Student: How can a small helical binder cover exposed hydrophobic side chains while also satisfying the charges and backbone groups around them? That is the problem at this site on a PRC-barrel domain-containing protein from Pseudonocardiales.

The target is: MLFSEARRRDVVSTDTATRVARVDGFVVAAGPARVVLLRLGKVAGEGSLLSWEDLEGFGPDAATIADVSVIRTPHDEMEKRADSRELEIMGKRVITERGDELGNITDVDFDLDTGAVTTFLTRKEAIAADRLIGHGRYAVVVST

The starting binder is: SNISDEEIKEIVEGYLQPIEEAKNLEQLDYTFKKLMEMIENKKDEMSKKLFDKLVEEVKKKFEEKKKELESQ

Co-folded model of the target and the binder:
Amino acid sequence: MLFSEARRRDVVSTDTATRVARVDGFVVAAGPARVVLLRLGKVAGEGSLLSWEDLEGFGPDAATIADVSVIRTPHDEMEKRADSRELEIMGKRVITERGDELGNITDVDFDLDTGAVTTFLTRKEAIAADRLIGHGRYAVVVST
Amino acid sequence: SNISDEEIKEIVEGYLQPIEEAKNLEQLDYTFKKLMEMIENKKDEMSKKLFDKLVEEVKKKFEEKKKELESQ
């Protein structure tokens, strides 16, 4: 599944069977490359972040959660950076520790069941996500 | 290879992400050991300036994160 395909899906609370938010973005962690947080928009209440582990499922039409209490405000400095879009991986430059430029990320391929990230896509190439070392404010660093 | 000072900063920031993501001391220790092992294994694939900066900054971030987690 591509981030561009999964983005903008409704978040439905199964407790009330109502839409409570929409998927706005993804936060990718390293070691291994995986989705750890969803950044949410159009939230009916407070908060903006959803941990991947708090999903009941990620279906073709909606992501599901047990109830709105799992949508939260940032807990630590990493989550504050996620909430501010600092950790947004889409559009970042991909570089190696030798300084090779591999292009800017145009999309990300991931497993909807596990959140495992498999591939970073650029206009130049497909980059295996197991090469991910980490990403900062301006660039994604992959191993050579 | 010649890399700019700006590129060194960007590479270092990428290496610090796994430390910043650690949720507890056990994760932190595991992550730190793996990063230091990876940096040593790639020593011959990077400039001395980058290598020295990575070792310095990864160790510094580790100590900072350790203190943060110990205060929770």

Tutor: Every structure and outcome here comes from a computational model, so each is plausible but unmeasured. Each design is built on, and compared with, the best so far, called the baseline.

Student: Binder I11, in helix 1, rests against target I95 and E97. What does I11N do?

Tutor: It is predicted to impair binding severely, and the binder cannot be placed reliably. A polar amide probably suits the hydrophobic surface of I95 poorly.

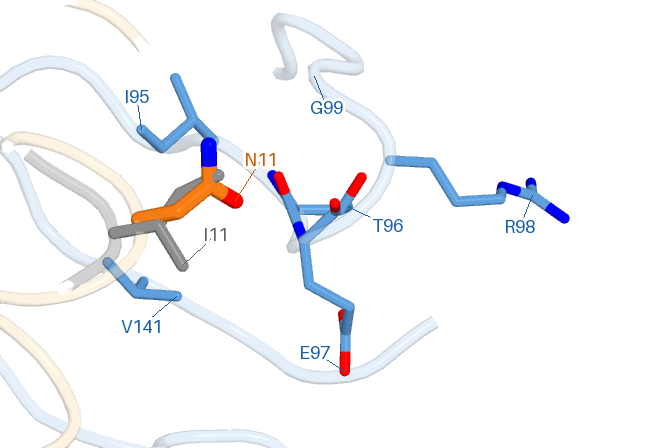
I11N overlaid on the baseline pose near target I95 and E97, with the old side chain gray, the new one orange and target residues blue. Only one of the repeated predictions is pictured each time, with dashes for its possible hydrogen bonds; only those that persist from model to model count as bonds in the text.

Student: In helix 2, K42 forms a salt bridge with target E97. What about K42A?

Tutor: That design is a poorer predicted binder. Alanine hardly reaches E97, and binder L50 also loses contact with it, so less coverage of this loop may be the cost.

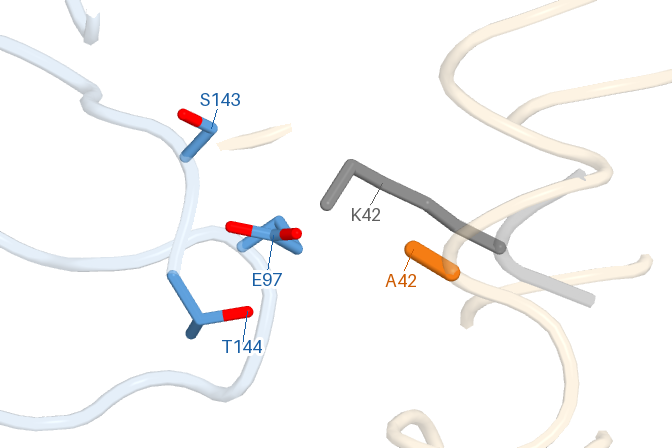
K42A beside target E97 and T144.

Student: E13, in helix 1, skims target H135 through Y138. And E13V?

Tutor: Predicted binding is about the same. Valine only grazes target G136, suggesting that the glutamate contributes little.

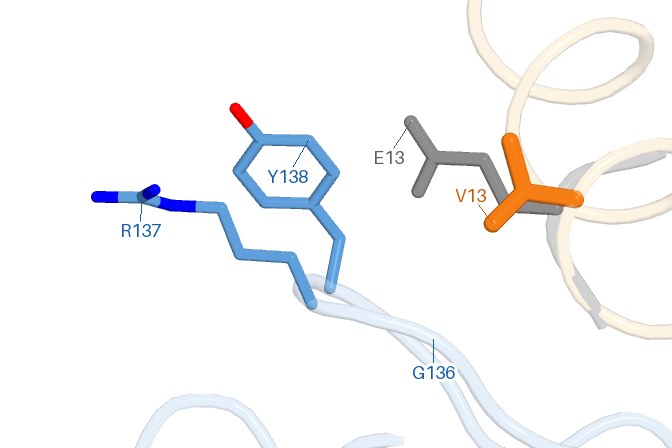
E13V near target G136, R137 and Y138.

Student: E45, in helix 2, hydrogen bonds to target T144. How does E45R fare?

Tutor: It is expected to reduce affinity. Arginine merely brushes target T144 and R98, and a positive charge near R98 may be unwelcome.

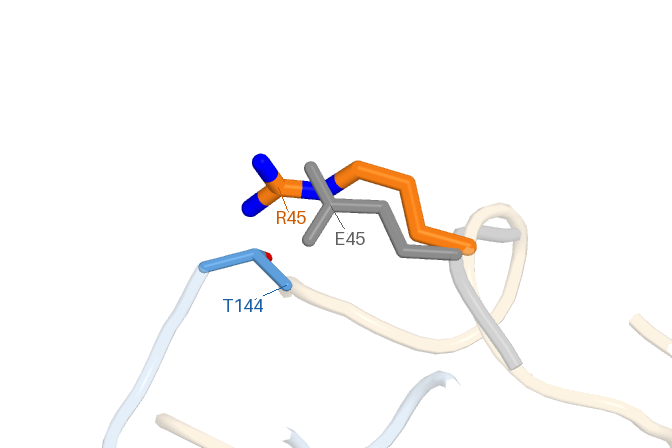
E45R beside target T144.

Student: In helix 1, E10 pairs with target R93 and touches A139, G14 skims the strand around target G134, and Y15 lies against target I133. What of E10D, G14A and Y15F together?

Tutor: Expected affinity hardly moves. D10 shifts to the target's G136 to Y138 loop, A14 meets target G134, H135 and V141, and F15 touches target E97 and I133. Losing the R93 bridge and binder E21's contacts may offset the gains.

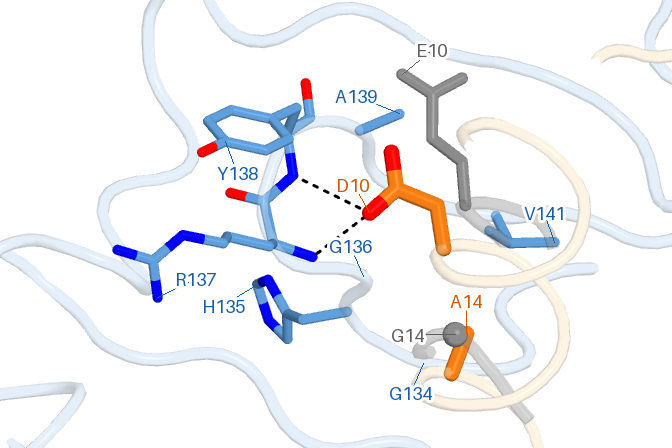
E10D and G14A along target G134 through A139.

Student: From the same baseline, with E10 and K42 in their salt bridges and G14 by that strand, what about E10Y, G14H and K42Q?

Tutor: This is a far poorer predicted binder, with no dependable placement. Two new rings might crowd the target, but no single change can be blamed.

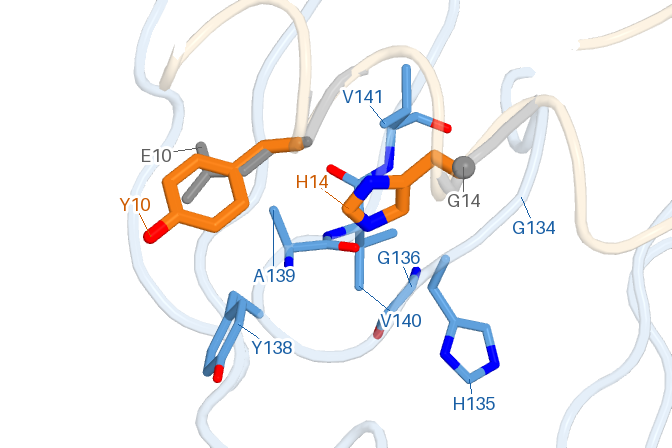
E10Y and G14H overlaid on the baseline pose near target H135, Y138 and V141.

Student: Back at E13, with its light loop contacts, what does E13Q do?

Tutor: It leaves predicted binding essentially level. Glutamine settles against target G136 and R137, but other contacts lapse, including binder I11's with target I95, perhaps cancelling any benefit.

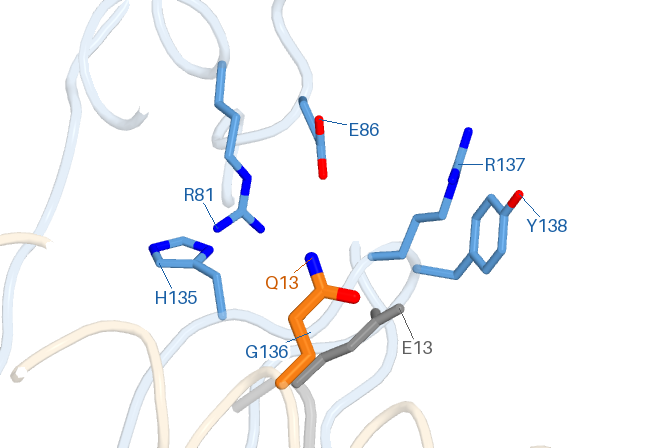
E13Q beside target G136 and R137.

Student: And E10D alone, where the glutamate meets target R93 and A139?

Tutor: It is predicted to improve binding and becomes the baseline. Aspartate keeps both the salt bridge and the A139 contact, so the contacts do not explain the gain. A shorter side chain may give up less freedom on pairing.

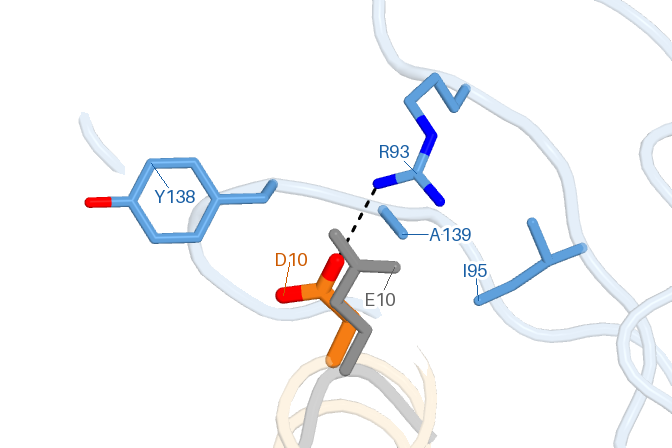
E10D with target R93 and A139.

Student: Y15 now touches target I133 and V141, K42 pairs with target E97, and K59 in helix 3 has no consistent partner. What about Y15F, K42S and K59T?

Tutor: Predicted affinity is similar, so the baseline stays. F15 adds contact with target E97, S42 hydrogen bonds to target E97 and R98, and T59 remains unengaged. Binder Q17 loses its hydrogen bonds to target V28 and H135, which may balance things out.

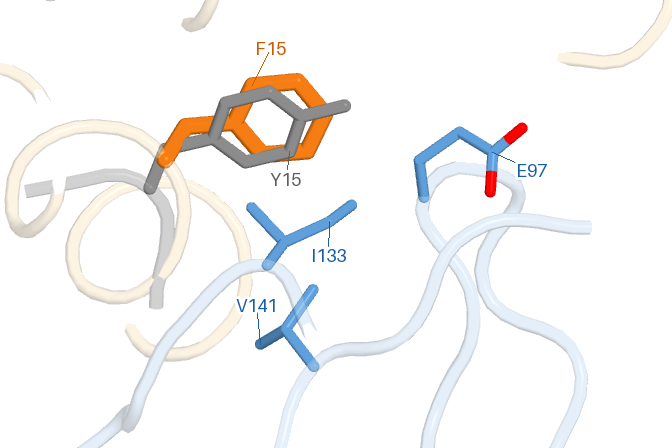
Y15F among target E97, I133 and V141.

Student: Along helix 1, K9 sits near target R137, E20 pairs with target R81, and E21 touches target A29 and bonds to A30's backbone. What follows from K9Y, E20V and E21D?

Tutor: They are expected to reduce affinity sharply. Y9 finds no lasting partner, V20 and D21 only graze target E77 and M78, and binder Q17 loses its hydrogen bonds. Binder E13 takes over R81, suggesting that the helix shifts without its polar anchors.

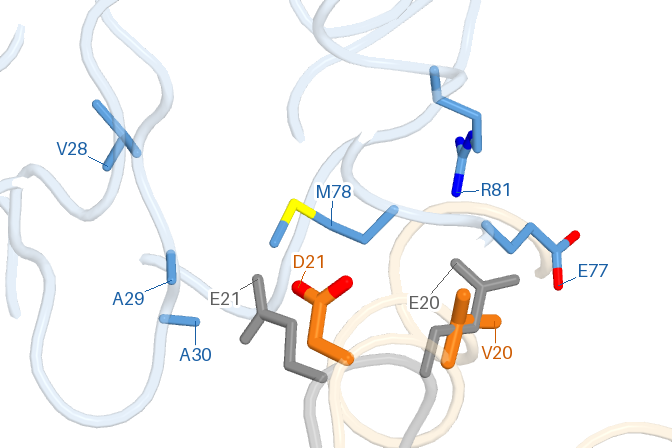
E20V and E21D near target A29, A30 and R81.

Student: What about Y15F, E20D and E45G? The old residues contact target I133 and V141, R81, and R98 and T144, respectively.

Tutor: This is a better predicted binder, and all three changes carry forward. F15 keeps its hydrophobic partners and adds target E97, D20 retains the R81 bridge, and G45 makes almost no contact. Removing binder E45's charge from beside E97 may help, although binder K42 loses its bridge there. The contributions cannot be separated.

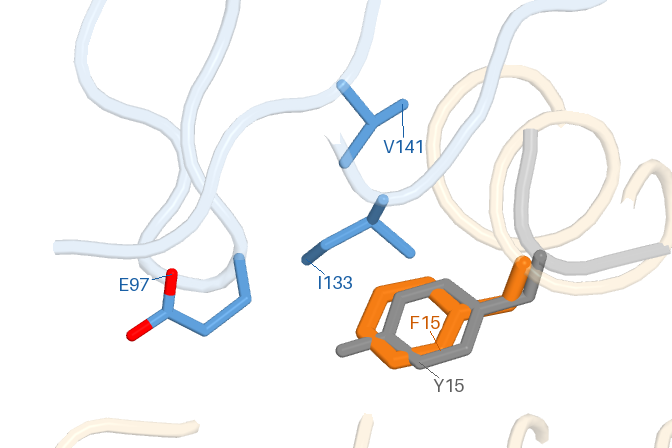
Y15F against target E97, I133 and V141.

Student: I11 still lies against target I95. How does I11Y do?

Tutor: It is a much poorer predicted binder, with no trustworthy bound arrangement. Taken with I11N, this suggests a spot for a modestly sized nonpolar side chain.

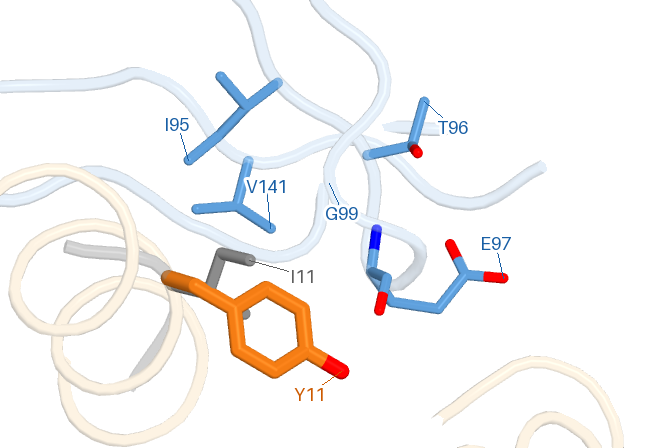
I11Y overlaid on the baseline pose near target I95 and E97.

Student: E13 touches target G136, F15 covers target I133 and V141, and K42 touches target E97 and bonds to T144. What about E13F, F15Y and K42R?

Tutor: Together they are predicted to impair binding greatly. No reliable complex emerges, so contacts offer no explanation. All three side chains grow, making crowding a possibility.

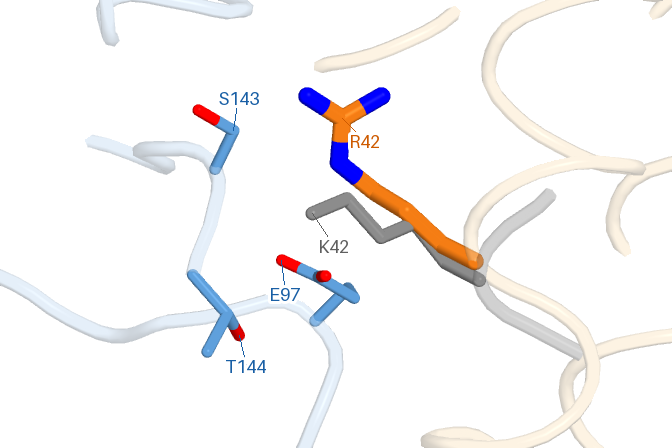
K42R near target E97, S143 and T144.

Student: N24, in a binder loop, has no regular contact with the target. And N24T?

Tutor: Expected affinity is practically unchanged, probably because threonine also stays out of the interface.

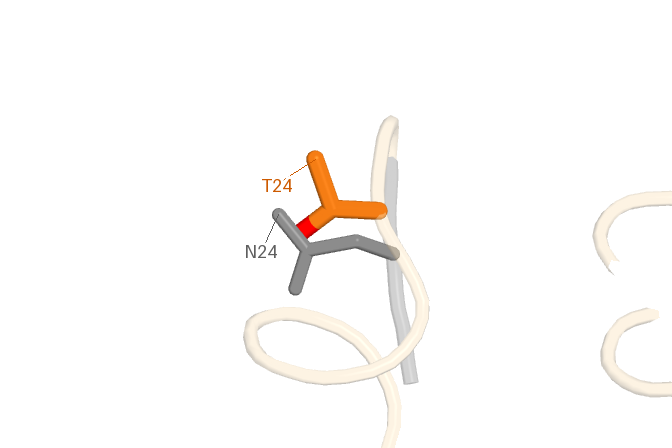
N24T, with no target residue near enough to show.

Student: What happens with F15W, where phenylalanine meets target E97, I133 and V141?

Tutor: Expected affinity falls steeply. Tryptophan hydrogen bonds to the backbone of I133 but loses the packing. Its double ring is probably too large to sit the same way.

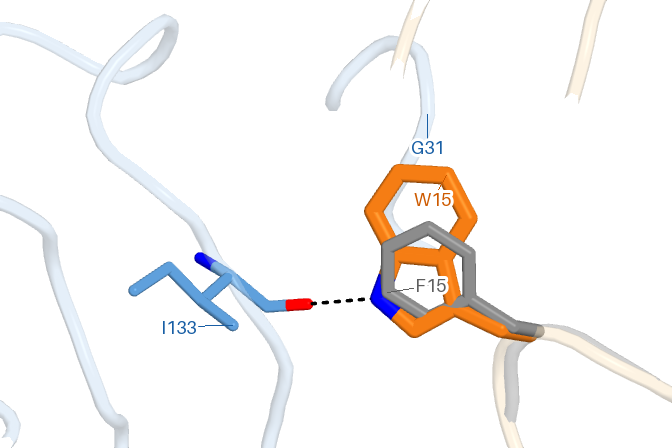
F15W near target G31 and I133, with the old binder overlaid on the new pose.

Student: D10 and D20 pair with target R93 and R81, while G45 skims target R98. What about D10Y, D20Y and G45E?

Tutor: That combination is predicted to impair binding. The tyrosines lean on the arginines without forming salt bridges, and E45 puts negative charge back near target E97. New bridges from binder K42 and K61 apparently fail to compensate.

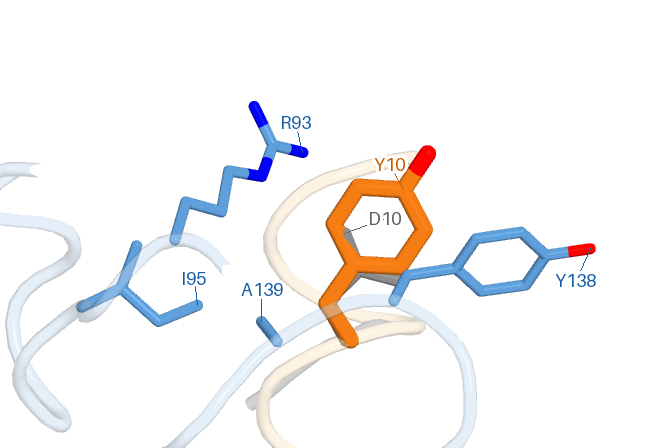
D10Y beside target R93 and Y138.

Student: E7, in helix 1, lies near target E101, another acid. What does E7I do?

Tutor: It is expected to enhance affinity and is kept. Isoleucine only brushes target R93, I95, G99 and E101, while binder D10 and I11 regain contact with target A139 and E97. Relief of charge repulsion seems a likelier cause than isoleucine's own packing.

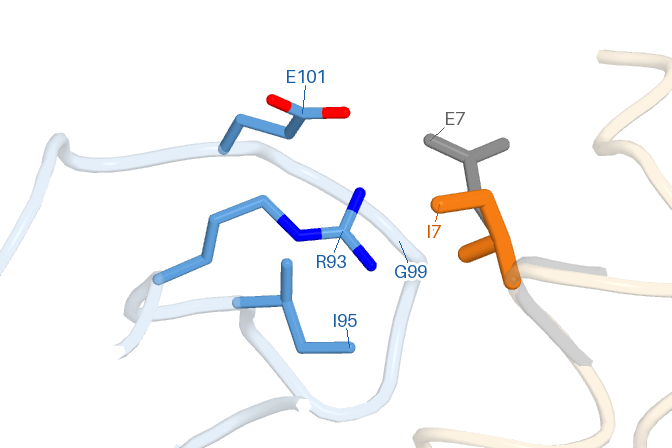
E7I near target R93, I95 and E101.

Student: Which design is best overall?

Tutor: The one carrying E7I, E10D, Y15F, E20D and E45G. It is a far better predicted binder than the start, with a confidently modelled interface.

Its sequence is: SNISDEIIKDIVEGFLQPIDEAKNLEQLDYTFKKLMEMIENKKDGMSKKLFDKLVEEVKKKFEEKKKELESQ

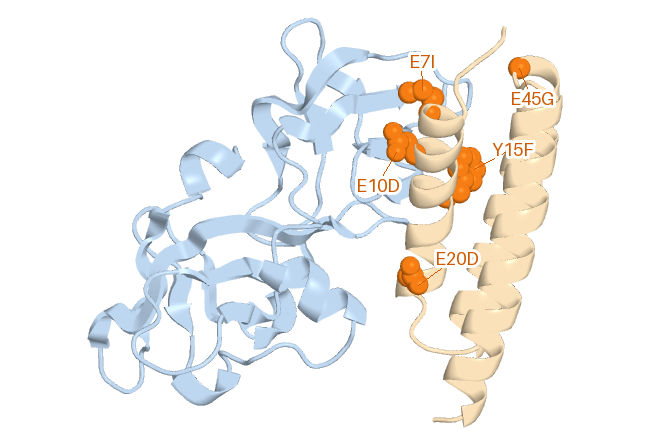
The final complex, with the target pale blue, the binder pale orange and the changed side chains as orange spheres.

Student: So what does this target want from a binder?

Tutor: The predictions favor a closely fitted hydrophobic center on helix 1, with isoleucine at 11 against target I95 and a single aromatic ring at 15 against target I133 and V141. On either side, they favor short acids at 10 and 20, paired with target R93 and R81.

In the best model, binder Q17 and E21 bond to the target's backbone, M38 touches target I133, and K42 reaches target E97 and T144, though only K42 is changed on its own. An uncharged residue is favored at 7, and perhaps at 45, while 13 and 24 tolerate the single changes tried.

The predictions argue against asparagine or tyrosine at 11, tryptophan at 15, alanine at 42 and arginine at 45. Less certainly, since the evidence comes from combined changes, they also discourage giving up the acids that face the target's arginines.